The target was a protein containing an ATPase domain of the BadF/BadG/BcrA/BcrD type. Its binding site spanned helices, strands and loops, and mixed charged side chains with nonpolar ones. The binder was a nanobody of 115 residues.

Target sequence, possibly a single domain of the protein: MIFAGVDVGSMSAEAVLFDGEKILAHSTIVVKPNPLQSATIVMDTVLAESGLTYDDVTYCVSTGYGRERIPFAQHDVSEISCHGKGAVWAIPSIKTVIDIGGQDSKVIRVDANGDMDDFVMNDKCAAGTGRFLEGIAKTFHLHVSDLGVLALNGTDPAPINSICTVFANFDVMCMLAEGQTKENIAYGVSNVLARRIFGLVSKVGLVEDVCITGGVAKNQGVVRSLEDIMEVPIQKLPVDSQIVGALGAALFACQRYENLQEKNKAEAN

Starting nanobody: QLQLVESGGGLVQAGGSMRLSCAASRNIIAYDIGWHRQAPGKQRELVAKINRRGTRYADSVKGRFTISRDNTKNTVYLQMNSLKVEDTAVYYCAAKNDGGDWAYWGQGTQVTVSS

The two are predicted to dock like this:
Amino acid sequence: MIFAGVDVGSMSAEAVLFDGEKILAHSTIVVKPNPLQSATIVMDTVLAESGLTYDDVTYCVSTGYGRERIPFAQHDVSEISCHGKGAVWAIPSIKTVIDIGGQDSKVIRVDANGDMDDFVMNDKCAAGTGRFLEGIAKTFHLHVSDLGVLALNGTDPAPINSICTVFANFDVMCMLAEGQTKENIAYGVSNVLARRIFGLVSKVGLVEDVCITGGVAKNQGVVRSLEDIMEVPIQKLPVDSQIVGALGAALFACQRYENLQEKNKAEAN
Amino acid sequence: QLQLVESGGGLVQAGGSMRLSCAASRNIIAYDIGWHRQAPGKQRELVAKINRRGTRYADSVKGRFTISRDNTKNTVYLQMNSLKVEDTAVYYCAAKNDGGDWAYWGQGTQVTVSS
Repeated sequence: MIFAGVDVGSMSAEAVLFDGEKILAHSTIVVKPNPLQSATIVMDTVLAESGLTYDDVTYCVSTGYGRERIPFAQHDVSEISCHGKGAVWAIPSIKTVIDIGGQDSKVIRVDANGDMDDFVMNDKCAAGTGRFLEGIAKTFHLHVSDLGVLALNGTDPAPINSICTVFANFDVMCMLAEGQTKENIAYGVSNVLARRIFGLVSKVGLVEDVCITGGVAKNQGVVRSLEDIMEVPIQKLPVDSQIVGALGAALFACQRYENLQEKNKAEAN
Repeated sequence: QLQLVESGGGLVQAGGSMRLSCAASRNIIAYDIGWHRQAPGKQRELVAKINRRGTRYADSVKGRFTISRDNTKNTVYLQMNSLKVEDTAVYYCAAKNDGGDWAYWGQGTQVTVSS
């Protein structure tokens, strides 16, 4: 049996095919203006790569910002629940999931089943999000994926106390003029983001083990800065951190189908 | 785990207004929260829902009812204006579980609209 999860986020969309034991395929794109278009593109990609059709999918769950009104999904589940479920499936010892999204950041405390115990988020301050990193990368004329390497090559983090997106370019140019290197600025930026995230972690309570999900998890400078301030290691996911929401949705698809089959058998007896 | 307690129901004349409150035992920002109602002899229906994306309303209440929340008080509100006799029902506050089903329910509060 084949289960599918589709995560239609504000910045990216993902799809996962799951057979009940392992991930068969996954895809990620930058979102299109229409959530259904985004969902269709990622599903078409994973089905084509697997030699499958929509008829081969036993159950599909959608998640993310655009999860409603996806015609090939039988059910939708919040992205928060899906990140928790996916993270615990990947590493059963996870208790704290940090999701640094493009427009918000979240800390999710989970139980042994990956279900949410507690939750806190920041959607008001860009400094704790992927948009902050994108703004800095643009100022350096770099891709956002290059910032982690820059930060790791830094030796003395630039002293950055408060940054909003509006001031990022001017502040960076001033620091360069004062002799700060791009490496030390990227290191200082990683520390600002880590401090914002640690504020959220402190509100929910830090319980090991800890992982990061989403695209920002790939920035090893941010991971280092978070490990430093939290004083605990961040577990490395054995799956792409970008697909954890779609994986969680596929896991809910599997669980929901099995529960429906068990209910049908009980009622027939 | 999550407990919901409704308040604010009672008797009101047609054309009047009433505000229902739903107090949650914990932070609600992560949850889909809905007001459902059940009139005598009828099935329970969702009348309004709020989540991080926004709000949705049943056609029968659109323009008259407003759902809102105060995350600092862990409370969801239903402002009901221009009330009609057919709005008479027990009103329930509910939240979705991690699986996306309406699984956490309050005990309900009676709203009676008299002519």

The nanobody's first binding loop, CDR1, lay against the target's Met116, Phe119 and Met121. CDR2 faced the target loop bearing Tyr65 and Glu68 and reached the helical Glu79, while CDR3 met the target's His75, Ser81 and Arg256. All structures and changes in binding were computed, and none was measured in the laboratory. Each candidate was made from the best design so far, initially the starting nanobody.

The first candidate carried p.Ala30Phe in CDR1, where alanine had rested against the target's Met116 and Phe119. When this substitution was introduced, predicted binding declined sharply. The nanobody could no longer be placed reliably on the target, so its new contacts were unknown. A phenyl ring may have been too large for the space around the alanine methyl group.

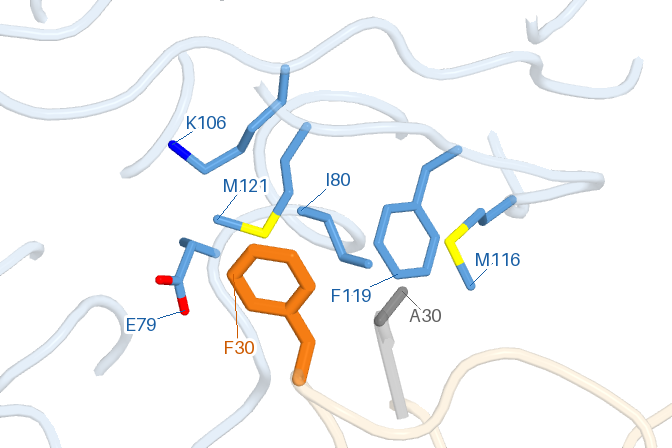
The p.Ala30Phe site near target Ile80, Met116, Phe119 and Met121, with the old side chain in gray, the new one in orange and target residues in blue. Here and below, any dashes link polar atoms that lie close in one sampled model; the description keeps to bonds found in a majority of the models.

The neighbouring substitution, p.Ile29Trp, replaced a side chain that touched the target's Phe119 and Met121. This mutant was expected to bind less avidly than the starting design. Tryptophan kept Met121 and reached the target's Asp123 but left Phe119, probably a poor exchange of a nonpolar partner for a charged one.

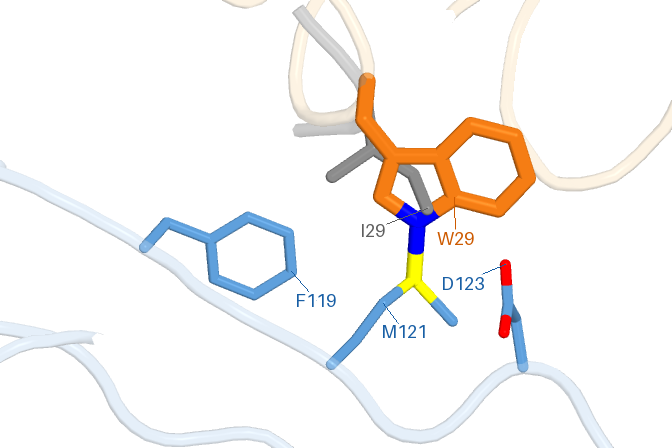
The p.Ile29Trp site with target Phe119, Met121 and Asp123.

Another candidate combined p.Arg52Tyr in CDR2 with p.Asp98Phe in CDR3. Arg52 had formed salt bridges with the target's Glu79 and Asp104, touched Met121 and lain near the like charge of Lys106. Asp98 had hydrogen-bonded to the target's Ser81 and Met116 backbone, and touched Asp115 and Phe252. The prediction was essentially no change in affinity, and the starting design was retained. Tyr52 hydrogen-bonded to Glu79 and lay against Ile80, Lys106 and Met121, while Phe98 touched Met116 and held Ser81 through its own backbone. The nanobody's Arg26 lost a hydrogen bond to the target's Asp117 backbone, and its Tyr31 left Met116. A gain at one site may have offset a loss at the other.

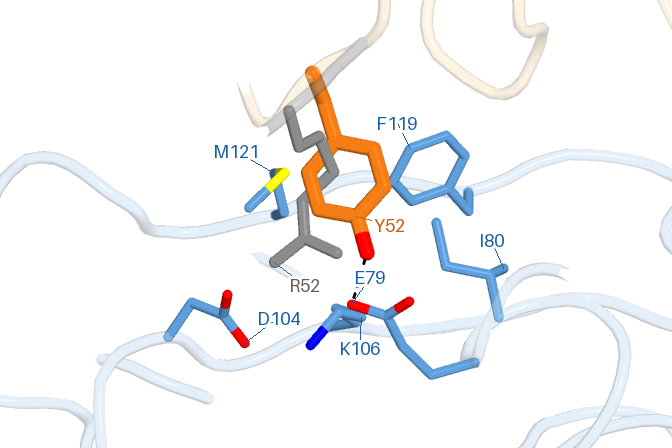
The p.Arg52Tyr site with target Glu79, Ile80, Asp104, Lys106 and Met121.

The pair p.Asn51His and p.Asp98His altered the same aspartate along with a CDR2 asparagine that only grazed the target's Arg67 and Glu68. Against the starting design, it was predicted to make a poorer binder. His51 settled against Arg67, and His98 kept backbone-mediated bonds to Ser81 and Met116 but lacked the side-chain bond to Ser81. Elsewhere the nanobody's Tyr31 left Met116, and its Arg53 lost a hydrogen bond to the target's Tyr65 backbone. Neither substitution could be blamed alone.

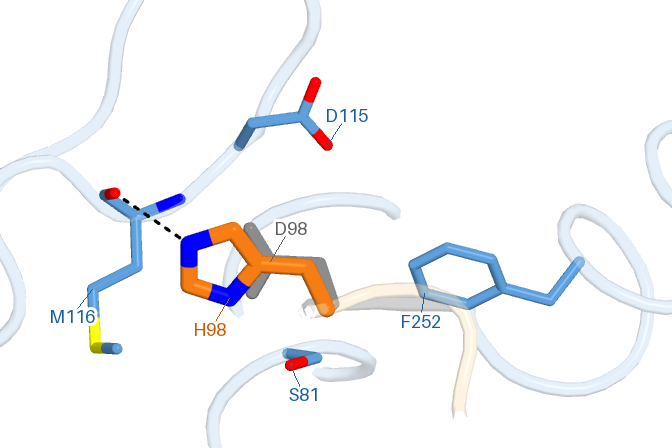
The p.Asp98His site with target Ser81, Asp115, Met116 and Phe252.

In p.Tyr31Glu, a carboxylate replaced the CDR1 ring that lay on the target's Met116. The modelled complex suggested looser binding than that of the starting design. Glutamate found no lasting partner, and the nanobody's Ala30 also left Met116, while its Arg26 and Asp98 lost hydrogen bonds. A charged group was probably ill suited to covering methionine.

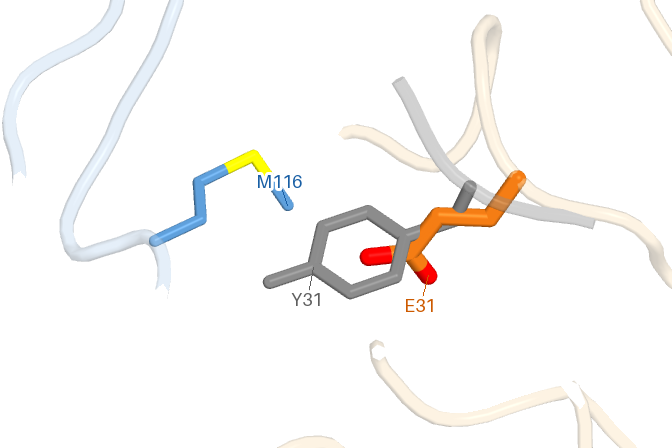
The p.Tyr31Glu site with target Met116.

Adjacent CDR2 arginines were exchanged in p.Arg52Tyr and p.Arg53Phe. The first had bridged the target's Glu79 and Asp104, and the second had leaned on Tyr65 and bonded to its backbone. With both substitutions introduced, predicted binding improved, and this candidate became the best design so far. Tyr52 touched the target's Met121, Phe53 lay against Gly64 and Tyr65, and the nanobody's Arg56 gained packing against Glu68. Aromatic packing and relief of repulsion near Lys106 may have outweighed the lost salt bridges, although each substitution's share was unresolved.

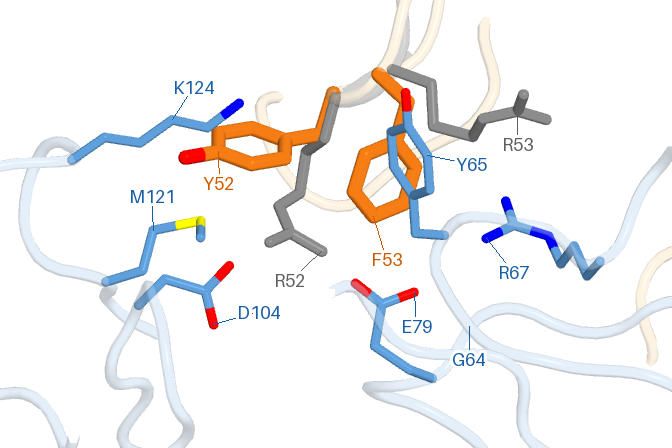
The p.Arg52Tyr and p.Arg53Phe sites with target Gly64, Tyr65, Glu79, Asp104 and Met121.

On that background, p.Tyr31Ala removed the ring beside the target's Met116, while p.Gly100Ser changed a CDR3 glycine that skirted the target's His75, Asp76 and Val77. The mutant was expected to bind far less avidly than the best design so far. No dependable arrangement of the complex emerged. Lost packing, reduced loop flexibility or both could have been responsible.

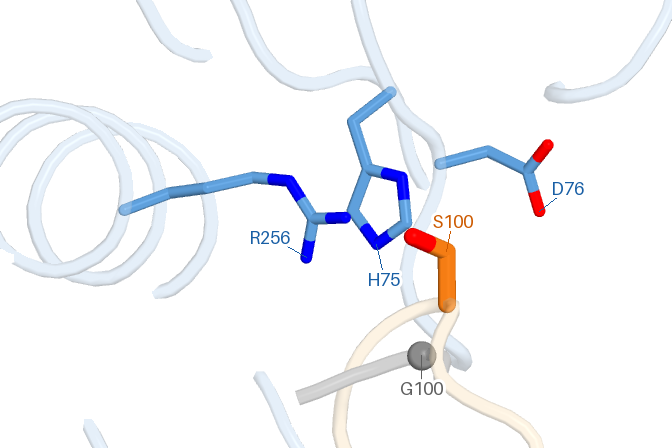
The p.Gly100Ser site, with the variant laid onto the earlier design's pose near target His75, Asp76 and Arg256.

The substitution p.Lys96Arg preserved the charge of a CDR3 residue in marginal contact with the target's Asp76. The predicted outcome was a large loss of affinity. The nanobody's position became uncertain, and the sparse original contact did not explain so strong an effect.

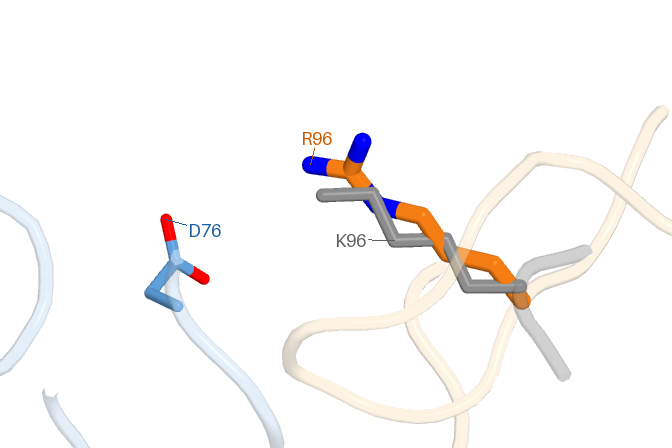
The p.Lys96Arg variant laid onto the earlier design's pose beside target Asp76.

With p.Ala30Pro, a ring replaced the CDR1 methyl group facing the target's Met116 and Phe119. Against the best design so far, this was predicted to give a better binder, and it was carried forward. Proline kept both partners and added the target's Ile80. The nanobody's Tyr52 gained contact with Asp123, while its Ile29 left Met121. The compact ring probably filled a space too small for phenylalanine, and it may also have stiffened the loop.

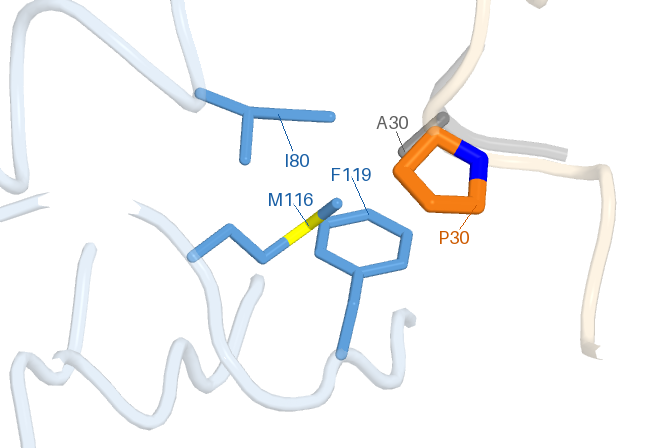
The p.Ala30Pro site with target Ile80, Met116 and Phe119.

Next, p.Tyr31Met put a flexible nonpolar chain in place of the ring touching the target's Met116. The modelled complex suggested much looser binding than that of the best design so far. Met31 made no persistent contact, and the nanobody's Tyr52 lost Asp123. Since glutamate had also failed to hold Met116, the position seemed to depend on tyrosine's broad, flat shape as well as its hydrophobicity.

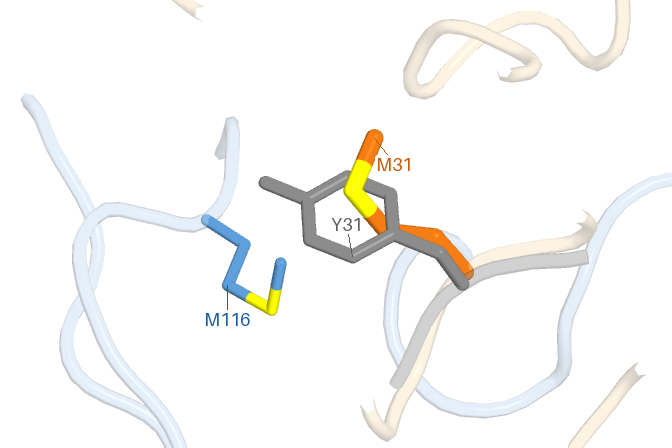
The p.Tyr31Met site with target Met116.

The substitution p.Asp98Trp replaced the CDR3 aspartate that hydrogen-bonded to the target's Ser81 and Met116 backbone beside the like-charged Asp115. When it was introduced into the best design so far, predicted binding fell steeply. The complex could not be modelled with confidence. Any relief of charge repulsion was apparently outweighed by added bulk or lost hydrogen bonds.

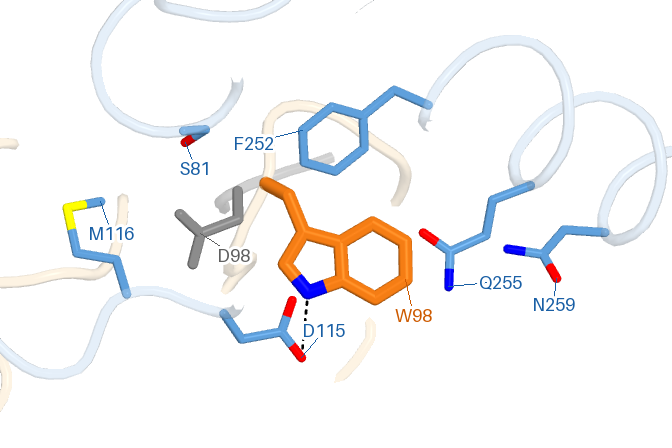
The p.Asp98Trp site with target Ser81, Asp115, Met116 and Phe252.

In CDR1, p.Asn27Tyr changed an asparagine that hydrogen-bonded to the backbone of the target's Phe119. The mutant was expected to bind less avidly than the best design so far. Tyrosine lay against the target's Asp118 and Phe119 without making that bond, suggesting that surface contact did not repay the loss of a well-aligned polar link to the strand.

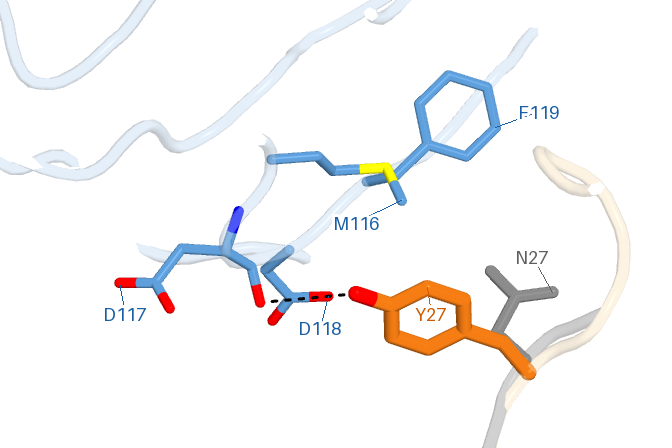
The p.Asn27Tyr site with target Met116, Asp117, Asp118 and Phe119.

The candidate bearing p.Pro30Met exchanged the proline that sat among the target's Ile80, Met116 and Phe119. A large loss of affinity was predicted. Methionine kept Ile80 and Phe119 and reached Glu79 and Met121, but left Met116. The nanobody's Asn27 and Tyr52 lost their hydrogen bonds to Phe119 and Asp104, respectively, and its Phe53 left Gly64. As with phenylalanine, a large side chain here probably disturbed the seating of the loops.

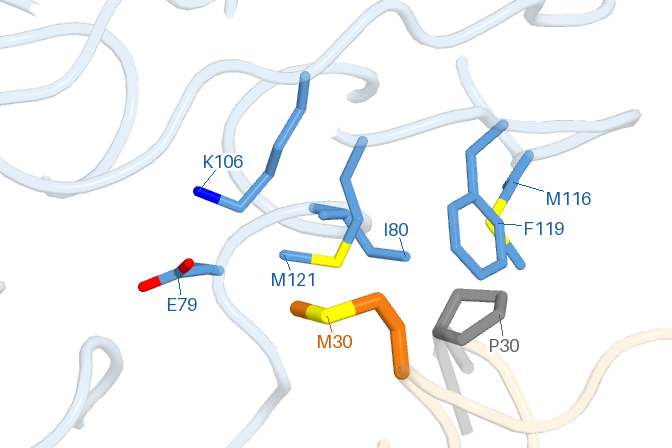
The p.Pro30Met site with target Glu79, Ile80, Met116, Phe119 and Met121.

The substitution p.Asp98His was then made alone, removing the carboxylate beside the target's Ser81, Asp115 and Met116. Against the best design so far, it was predicted to leave a much poorer binder. Histidine touched Met116 and bonded to Ser81 only through its own backbone, and the nanobody's Asn27 lost its bond to Phe119. Aspartate's short, hydrogen-bonding side chain seemed to suit this site better than a ring. Phenylalanine had been tolerated here, but only alongside p.Arg52Tyr, which may have masked a cost.

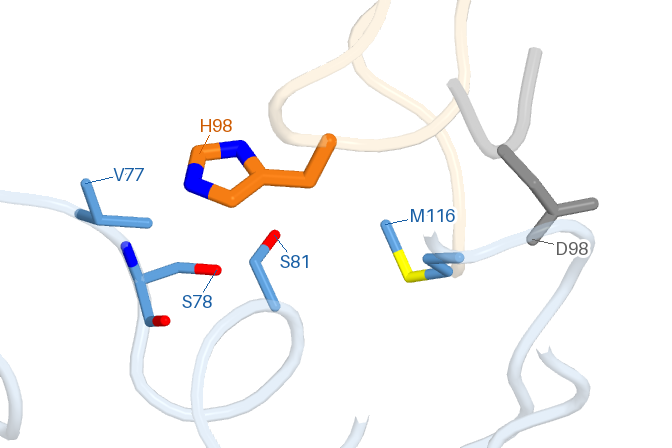
The p.Asp98His site, with the old binder laid onto the new pose near target Val77, Ser78, Ser81 and Met116.

The pair p.Asn51Lys and p.Arg56Asp redistributed charge in CDR2. Asn51 had brushed the target's Arg67 and Glu68, and Arg56 had formed a salt bridge with Glu68. The modelled complex suggested looser binding than that of the best design so far. Lys51 took over the bridge, but Asp56 placed a negative charge beside the same glutamate. The nanobody's Tyr52 shifted its contacts and its Phe53 left Gly64. Repulsion at Glu68 was a plausible cause, though neither substitution was tested alone.

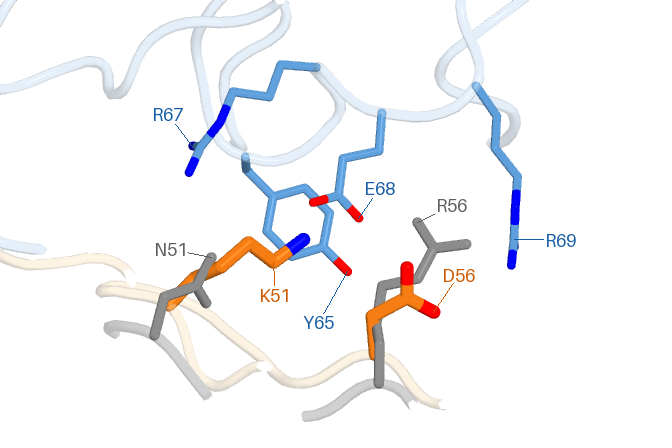
The p.Asn51Lys and p.Arg56Asp sites with target Tyr65, Arg67, Glu68 and Arg69.

With p.Asp32Gly, CDR1 gave up a side chain that paired with the target's Arg67 while lying near the acidic Glu68 and Asp76. When this was introduced into the best design so far, predicted binding declined greatly. Glycine held no stable contact, the nanobody's Asn27 and Tyr52 lost hydrogen bonds, and its Asp98 no longer packed against Ser81. The salt bridge had probably helped to align the wider interface.

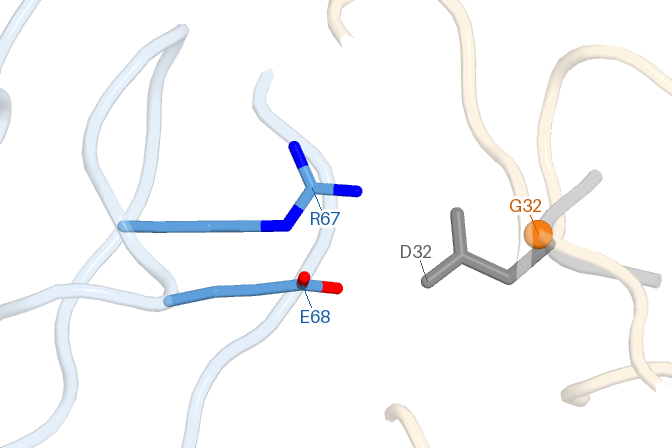
The p.Asp32Gly site with target Arg67 and Glu68.

The substitution p.Phe53His changed the CDR2 ring that lay against the target's Gly64, Tyr65 and Glu79. The mutant was expected to bind more avidly than the best design so far, and it was kept. Histidine left Gly64 but retained the other partners and added a hydrogen bond to Glu79. The nanobody's Tyr52 also bonded to Glu79 and met Ile80 and Lys106, giving up Asp104 and Asp123. Imidazole probably suited this partly polar surface because it offered both a flat face and a hydrogen-bond donor.

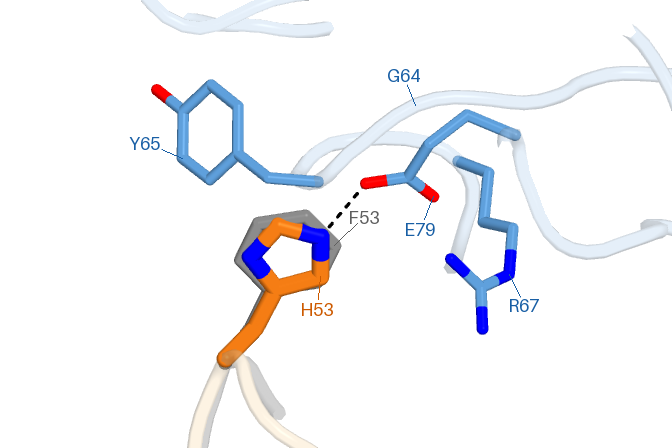
The p.Phe53His site with target Gly64, Tyr65, Arg67 and Glu79.

That candidate was the best overall, differing from the start by p.Ala30Pro, p.Arg52Tyr and p.Arg53His. It was predicted to bind far better than the starting nanobody, and its interface was modelled with confidence.

Final nanobody: QLQLVESGGGLVQAGGSMRLSCAASRNIIPYDIGWHRQAPGKQRELVAKINYHGTRYADSVKGRFTISRDNTKNTVYLQMNSLKVEDTAVYYCAAKNDGGDWAYWGQGTQVTVSS

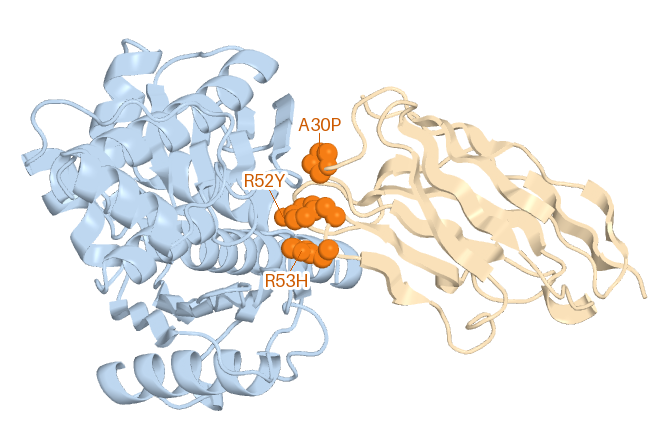
The whole final complex, with the target in pale blue, the nanobody in pale orange and side chains that differ from the start as orange spheres.

Taken together, the predictions favoured a binder that covered the target's Met116 and Phe119 with closely fitted CDR1 side chains: isoleucine at position 29, compact proline at 30 and tyrosine at 31. Polar anchors flanked this patch, with the nanobody's Asn27 bonding to the Phe119 backbone and its Asp32 pairing with Arg67. In CDR2, the predictions favoured polar aromatic rings at 52 and 53, both hydrogen-bonded to the target's Glu79, while positive residues at 49 and 56 faced Glu68. In CDR3, they favoured lysine at 96, which in the final model bridged to the target's Asp76, and aspartate at 98 against Ser81. The nanobody's Gly99 and Asp101 held the target's His75 and Arg256 but, like Lys49, were never varied.

The predictions weighed against added bulk at positions 27 and 29, large side chains at 30, loss of the ring at 31 or the carboxylate at 32, arginine at 96, and histidine or tryptophan at 98. Less certainly, they also argued against a negative charge at position 56, beside the target's Glu68.